Tuning a minibinder against a teleost fibroblast growth factor

The target, a fibroblast growth factor from Teleostei: MRLWTLPWKLLQVVLVFSRVCVCACEGERHTRNYDYMEGGDVRIRRLYSRTQWFLTIDEYGNISGTQDPNNCYSVLEIRTVSEGGVLAIKGLKSQFYISMNRSGMLQGKKDYNDSCDFKEVFLENYYTAYSSVKWTKNGREMFISLSQKGRPLKGKKTRKESVASHFIPRKCSEDEKKLA

The starting minibinder, 73 residues long: MFEVVKLDVELFGPEEKSEGMSELLSAIEEYEKKGGKDPEKFKKKLKKIKKKLEKEGDPDLARVVIKLYAHLQ

This is the structural model for those sequences.
Amino acid sequence: MRLWTLPWKLLQVVLVFSRVCVCACEGERHTRNYDYMEGGDVRIRRLYSRTQWFLTIDEYGNISGTQDPNNCYSVLEIRTVSEGGVLAIKGLKSQFYISMNRSGMLQGKKDYNDSCDFKEVFLENYYTAYSSVKWTKNGREMFISLSQKGRPLKGKKTRKESVASHFIPRKCSEDEKKLA
Amino acid sequence: MFEVVKLDVELFGPEEKSEGMSELLSAIEEYEKKGGKDPEKFKKKLKKIKKKLEKEGDPDLARVVIKLYAHLQ
Repeated sequence: MRLWTLPWKLLQVVLVFSRVCVCACEGERHTRNYDYMEGGDVRIRRLYSRTQWFLTIDEYGNISGTQDPNNCYSVLEIRTVSEGGVLAIKGLKSQFYISMNRSGMLQGKKDYNDSCDFKEVFLENYYTAYSSVKWTKNGREMFISLSQKGRPLKGKKTRKESVASHFIPRKCSEDEKKLA
Repeated sequence: MFEVVKLDVELFGPEEKSEGMSELLSAIEEYEKKGGKDPEKFKKKLKKIKKKLEKEGDPDLARVVIKLYAHLQ
């Protein structure tokens, strides 16, 4: 078992060795306090799925999709939690973290835990996918997904190459951030 | 290849597009119109656009531009 807060100090040292971000290595000597106290960088984004839905986390912690570009539950805080592109994703308005359980079902959780850790994978087709760090199914990664109907796919139906698992992280305007 | 990059920009309405976003879309359209005949000019534009997007606070789109640049090699 790995406590997400306990390895932060060890991970801060390891995070600066991230192969994806060279500037993290240079920052280890000058920005030490911010990384291991609050996690890493924060981005405020909407996730637009290839199935044409903005991902939402509503006031009950339910994860689904909306086609309303003004839906305030689609504004997400994406925070780096450790090296190698590991992130936590939280609804800015609802304050629920996206988590995945052992069976691959997405759930909102008020309190962060390691089931909320996702690895960000920037794909060759320019989409981004998010796989569970904690959970696999028969050695196969499981991904955040939204079906053609805007609902999460369950468990083993998720794949890296699936259209349902592909997202564009869309920058939020200042107005969008205020409304959330 | 260009369809997804264009989509990324087009998720923003005309008044929401940054200067870097508009330049990216324009550079892609110019390159396509010329049948891809001057990839080095396009690459130079992409380097400038990448820096502008980073300055505008859009590292996610800047990352897309980096990958696009790499695919032209």

The site consisted mostly of target strands, plus the loop at target E124 and N125. Binder helix 1 lay against target Y48, Y126, Y127 and I168, while helix 4 covered target F122 and Y126 and formed salt bridges with target R43, R45, E120 and E124. Binder loops reached target R170 and K171.

Nothing was measured at the bench; all structures and binding effects were computed. Each round mutated the baseline, meaning the best design up to that point. Residues below belong to the binder unless marked as the target's.

1. The predicted effect of L11K/R63L was much weaker binding. In helix 1, L11 had nestled against target Y48, I168 and R170, while R63 in helix 4 had a salt bridge to target E120 and a hydrogen bond to target T128. The variant could not be placed reliably. Putting a charge on a largely hydrophobic patch and removing an ion pair were both plausible causes.

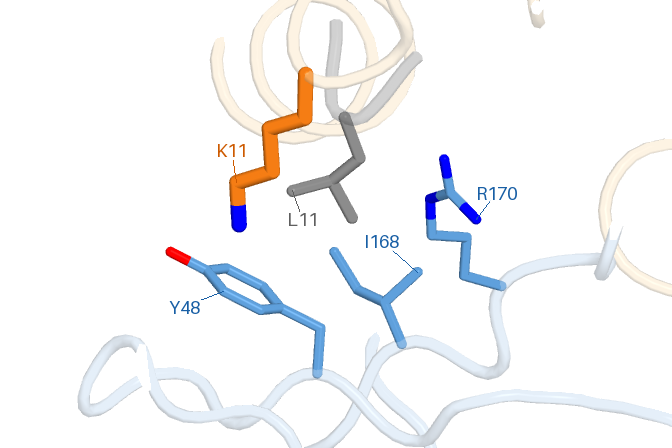
L11K beside target Y48, I168 and R170, with the old side chain gray, the new one orange and target residues blue. In every panel, a dashed line is a polar contact in that particular model; a bond that most other predictions lack is treated as absent in the text.

2. Grafting R63E/K67E onto the baseline greatly loosened its predicted grip. These helix 4 residues had paired with target E120 and E124, respectively, and both had leaned on target F122. No trustworthy binding mode emerged, probably because reversing the charges set acids against acids.

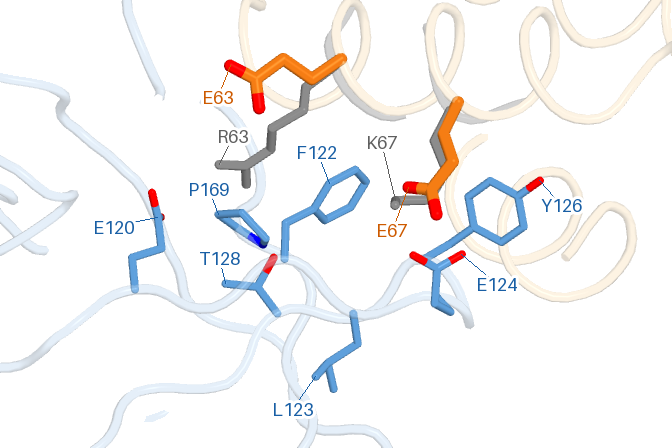
R63E/K67E with target E120, F122, E124 and Y126.

3. I'd call E56L/R63D a heavy loser for predicted binding. E56, in helix 3, had bonded to target K171 through its backbone, which leucine could in principle still do. Aspartate at 63 would have faced target E120, making it the likelier culprit, but the complex was too uncertain to inspect and neither mutation was tried alone.

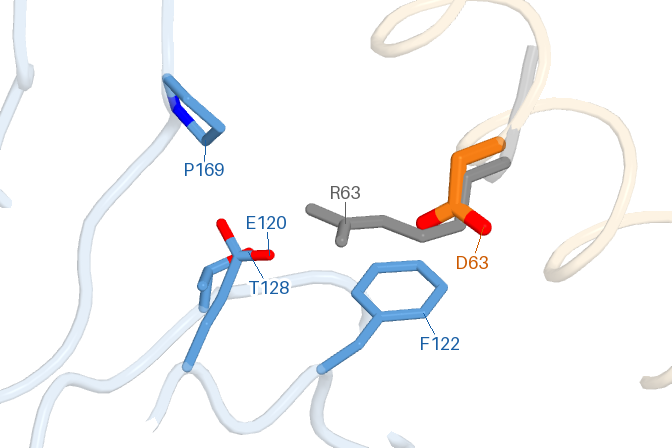
R63D with target E120, F122, T128 and P169.

4. For A62V/H71D, the affinity prediction was an improvement over the baseline. Both sat in helix 4, where position 62 had no consistent target contact before or after. D71 kept the histidine's hydrogen bond to target Y126 but gave up its packing there and its bond to target E124. The binder shifted, and the G57 backbone gained a hydrogen bond to target K171. That repositioning may have helped, though neither mutation could claim it alone. Both were carried forward.

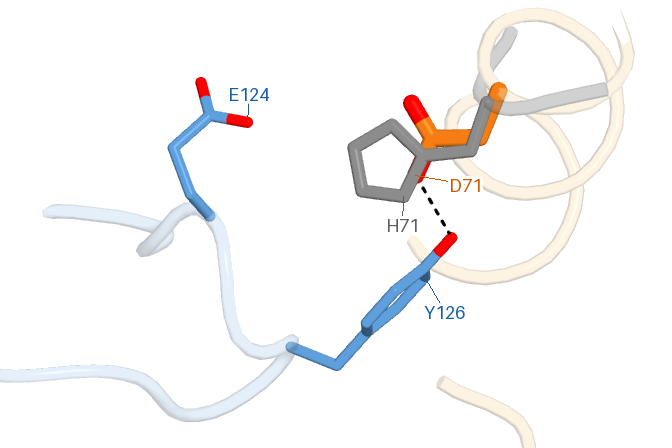
H71D with target E124 and Y126.

5. The expected effect of E16V was far weaker binding. This loop glutamate had formed a salt bridge with target R170, despite lying near target E176. Valine instead rested on target K171 and S173, and the binder moved, breaking the backbone hydrogen bonds from E56 and G57 to target K171. In this background, the new packing apparently could not repay the polar losses.

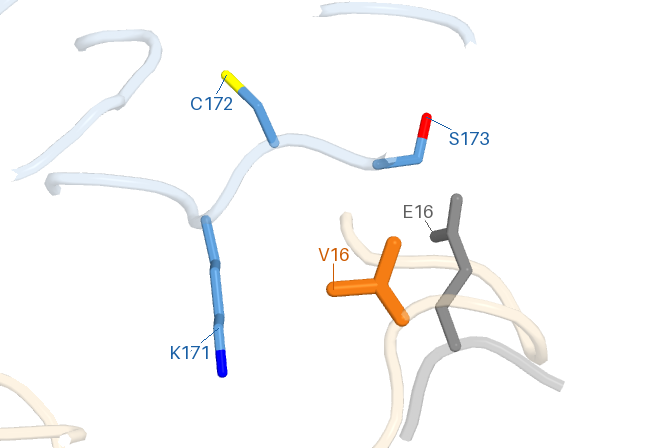
E16V with target K171, C172 and S173.

6. Adding V64Y to the baseline sharply weakened its modelled hold. Like valine, tyrosine reached from helix 4 to target F122 and Y126. Elsewhere, D58 gained a salt bridge to target K171 and V4 reached target I168, but L11 lost target I168 and G57 lost its hydrogen bond. The ring was perhaps too bulky to fit without disturbing other contacts.

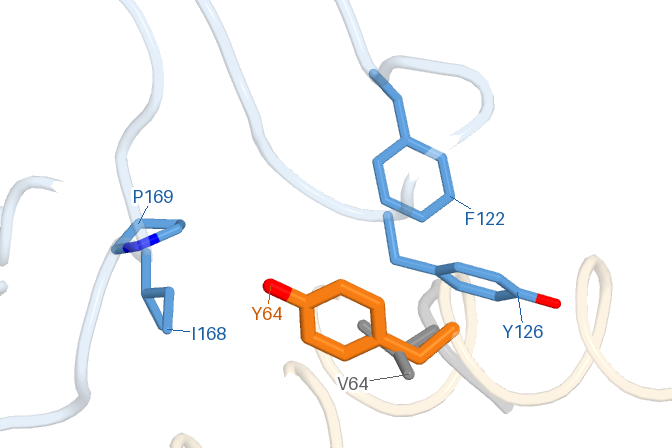
V64Y with target F122, Y126, I168 and P169.

7. I'd rate L11I/R63L a big loser for computed binding. No dependable complex was found. Isoleucine preserved the hydrophobic character that had suited target Y48 and I168, though with different branching, while leucine at 63 again removed the partner of target E120. I suspected the lost charge, but could not rule out the change in shape.

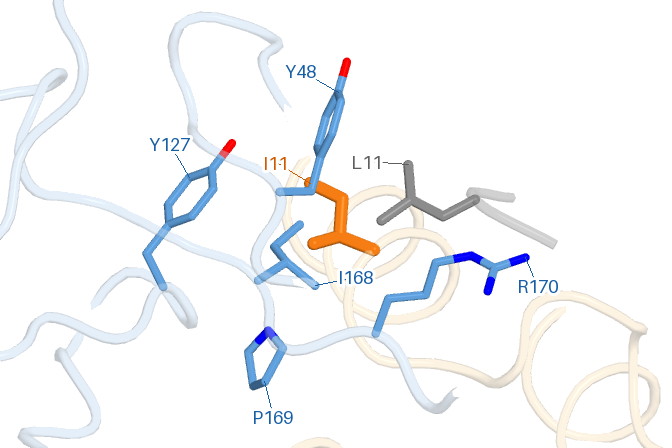
L11I with target Y48, I168 and R170.

8. The affinity forecast for F12I was a steep decline from the baseline. F12, in the loop after helix 1, had lain against target R170 and K171, and this mutation alone left the binder without a convincing placement. A flat ring probably covered those long side chains better than a smaller, branched group could.

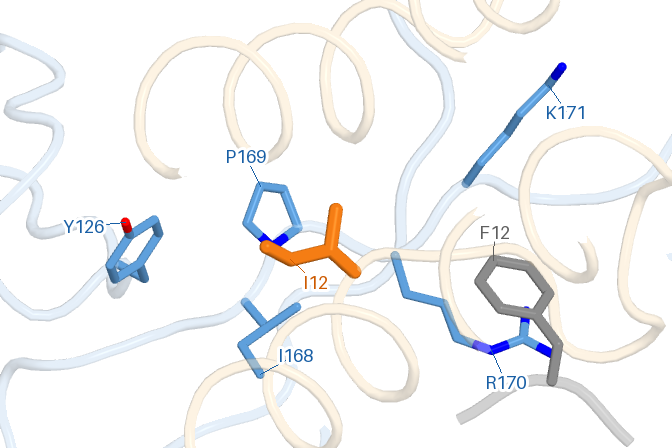
F12I with target I168, P169, R170 and K171.

9. The likely effect of D8H/E16V was stronger predicted binding. In helix 1, H8 kept the aspartate's contact with target I168 and added a hydrogen bond to the backbone of target Y126. V16 only grazed target S173, losing both the salt bridge to target R170 and the like-charge pairing with target E176, and R63 lost its bond to target T128. Only D8H separated this variant from round 5, so histidine earned the credit in the V16 background, plausibly through its new bond. Both mutations joined the baseline.

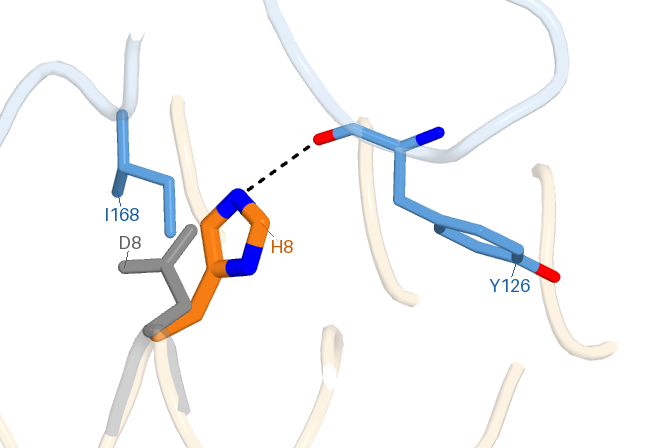
D8H with target Y126 and I168.

10. Grafting F12L/K67L onto the baseline loosened its predicted grip severely. L12 slid from target R170 and K171 to target I168 and P169. L67 no longer touched target F122 and could make neither the salt bridge to target E124 nor the hydrogen bond to its backbone. The shifted binder gained contacts through H8 and L11, but M1 and V4 left target Y126, suggesting that the damage spread beyond the mutated sites.

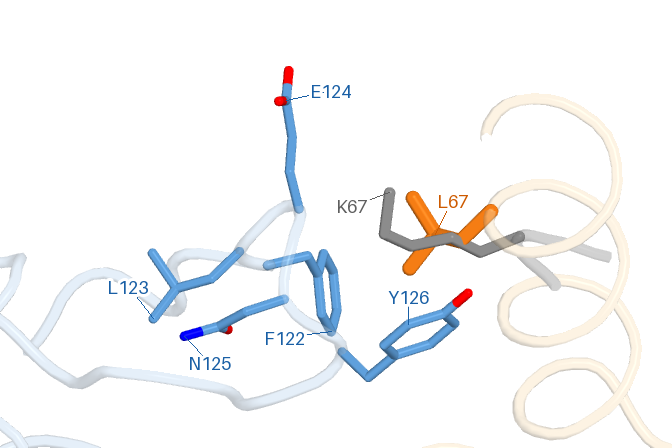
K67L with target F122, E124 and Y126.

11. I'd call M1V a loser for modelled binding. The N-terminal residue touched target Y126 either way, so the contacts did not explain the drop. Methionine's longer, flexible chain may simply have fitted the ring better.

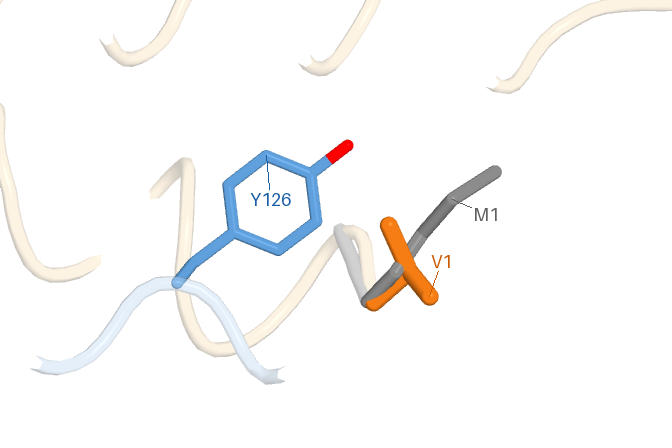
M1V with target Y126.

12. For L11P, predicted affinity showed no real departure from the baseline. Proline barely brushed target R170, giving up leucine's backbone bond to it and its packing with target Y48 and I168. As the binder resettled, it lost contacts with target K171, but the L7 and E10 backbones bonded to target R170 and F12 found target F54. Gains and losses seemed to cancel, and the baseline kept leucine.

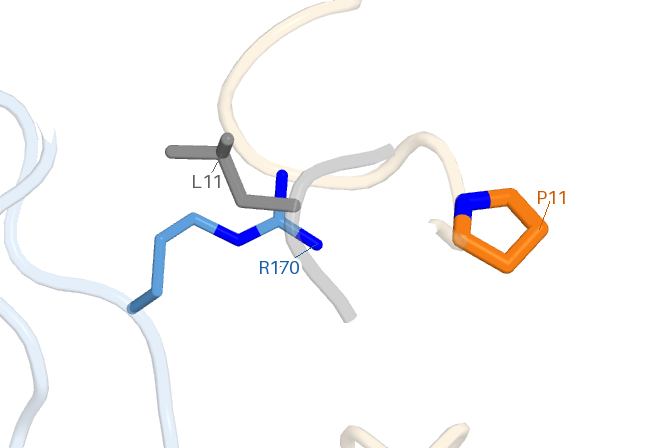
L11P with target R170.

13. The expected result of H8Y/R63S was much weaker binding. Y8 retained the hydrogen bond to the target Y126 backbone and extended its packing to target P169. S63 still touched target F122 but had no salt bridge to target E120, and the binder shifted, costing G57 its bond. With the position 8 contacts preserved, losing arginine looked the more probable cause.

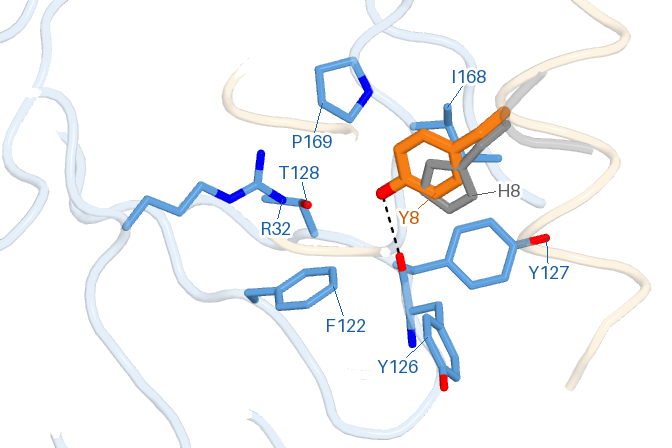
H8Y with target Y126, I168 and P169.

14. Putting V5D/F12Q into the baseline loosened its computed grip. D5, in helix 1, lost valine's contact with target Y126, and Q12 traded packing on target R170 and K171 for a backbone hydrogen bond to target Y48. The binder moved toward target R50 and Q52, and M1 and V4 left target Y126 as L7 reached it. Polar groups seemed poor substitutes for this hydrophobic pair.

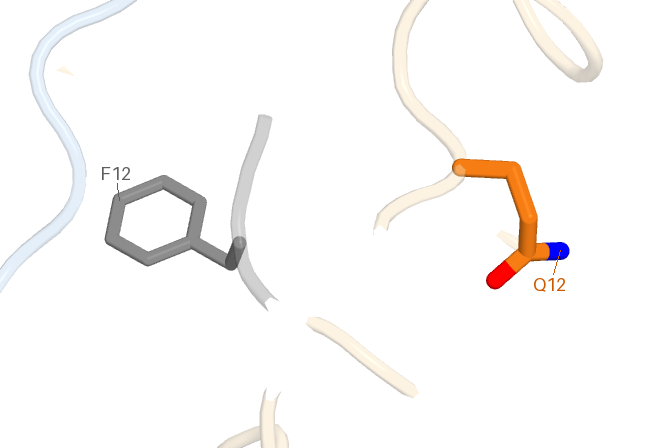
F12Q, with no target residue near enough to be drawn.

15. I'd put M1Y down as a loser for predicted binding. Tyrosine met target Y126 just as methionine had, leaving no clear explanation in the contacts. Together with round 11, this hinted that a flexible chain suited the spot better than a branched or aromatic one.

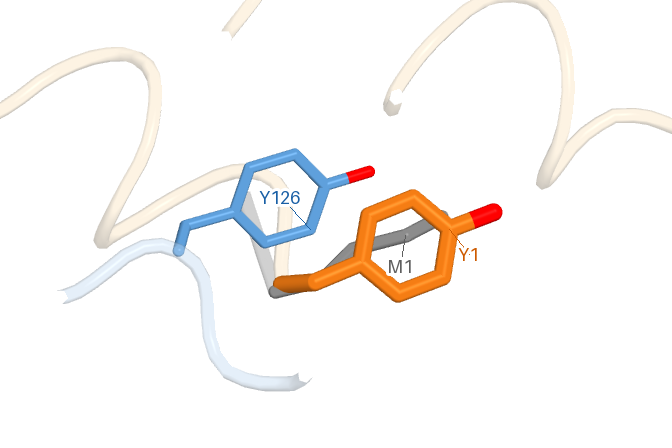
M1Y with target Y126.

16. The affinity prediction for L7F/D58Q was a large decline from the baseline. Position 7 in helix 1 still lay on target I168, and loop position 58 still only skimmed target K171, yet the binder shifted. Extra bulk or the loss of an acid near lysine might have mattered, but the contacts did not settle it.

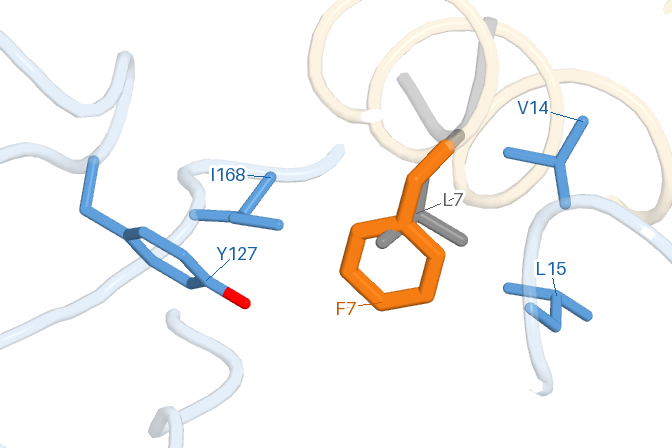
L7F with target Y127 and I168.

17. The likely effect of D58E was stronger modelled binding. Like aspartate, glutamate hardly touched target K171. Meanwhile E56 lost its backbone bond to that lysine, and D60 lost its salt bridge to target R43 and its packing with target P169. Those changes did not account for the gain. The mutation was kept.

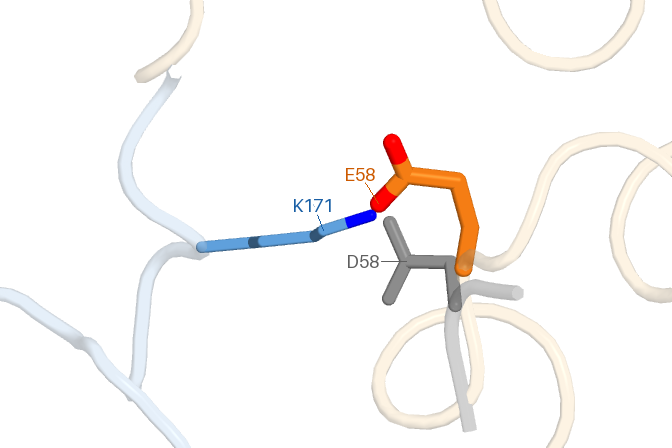
D58E with target K171.

The best design came from round 17, carried D8H/E16V/D58E/A62V/H71D, and had a confidently modelled interface. It was predicted to bind far better than the starting minibinder.

Its sequence: MFEVVKLHVELFGPEVKSEGMSELLSAIEEYEKKGGKDPEKFKKKLKKIKKKLEKEGEPDLVRVVIKLYADLQ

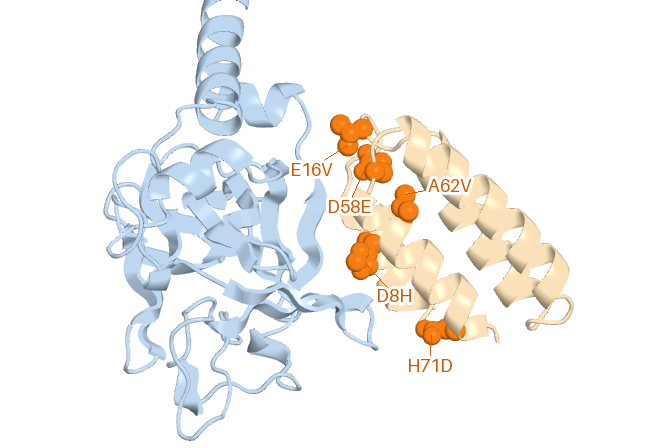
The whole final complex, with the target pale blue, the binder pale orange and side chains that differ from the start as orange spheres.

Overall, the predictions favored a hydrophobic face with well-placed polar contacts around it. M1, V4, V5 and V64 gathered around target Y126, L7 and L11 covered target Y48 and I168, and F12 lay along target R170 and K171. Single mutations supported flexible methionine at 1, an aromatic ring at 12 and a compact side chain at 64, whereas position 11 tolerated proline through a rearrangement. Histidine was preferred at 8, where it bonded to the target Y126 backbone, and glutamate beat aspartate at 58. D71 also bonded to target Y126, though it was only introduced together with V62.

The models also favored keeping positive charges at 63 and 67, opposite target E120 and E124. Every variant that replaced either fared far worse, although each carried a second mutation. D60 paired with target R45 but was never varied. On these predictions, I would avoid neutralizing or reversing those two positive charges, crowding position 64, removing the ring at 12, or introducing V16 without H8.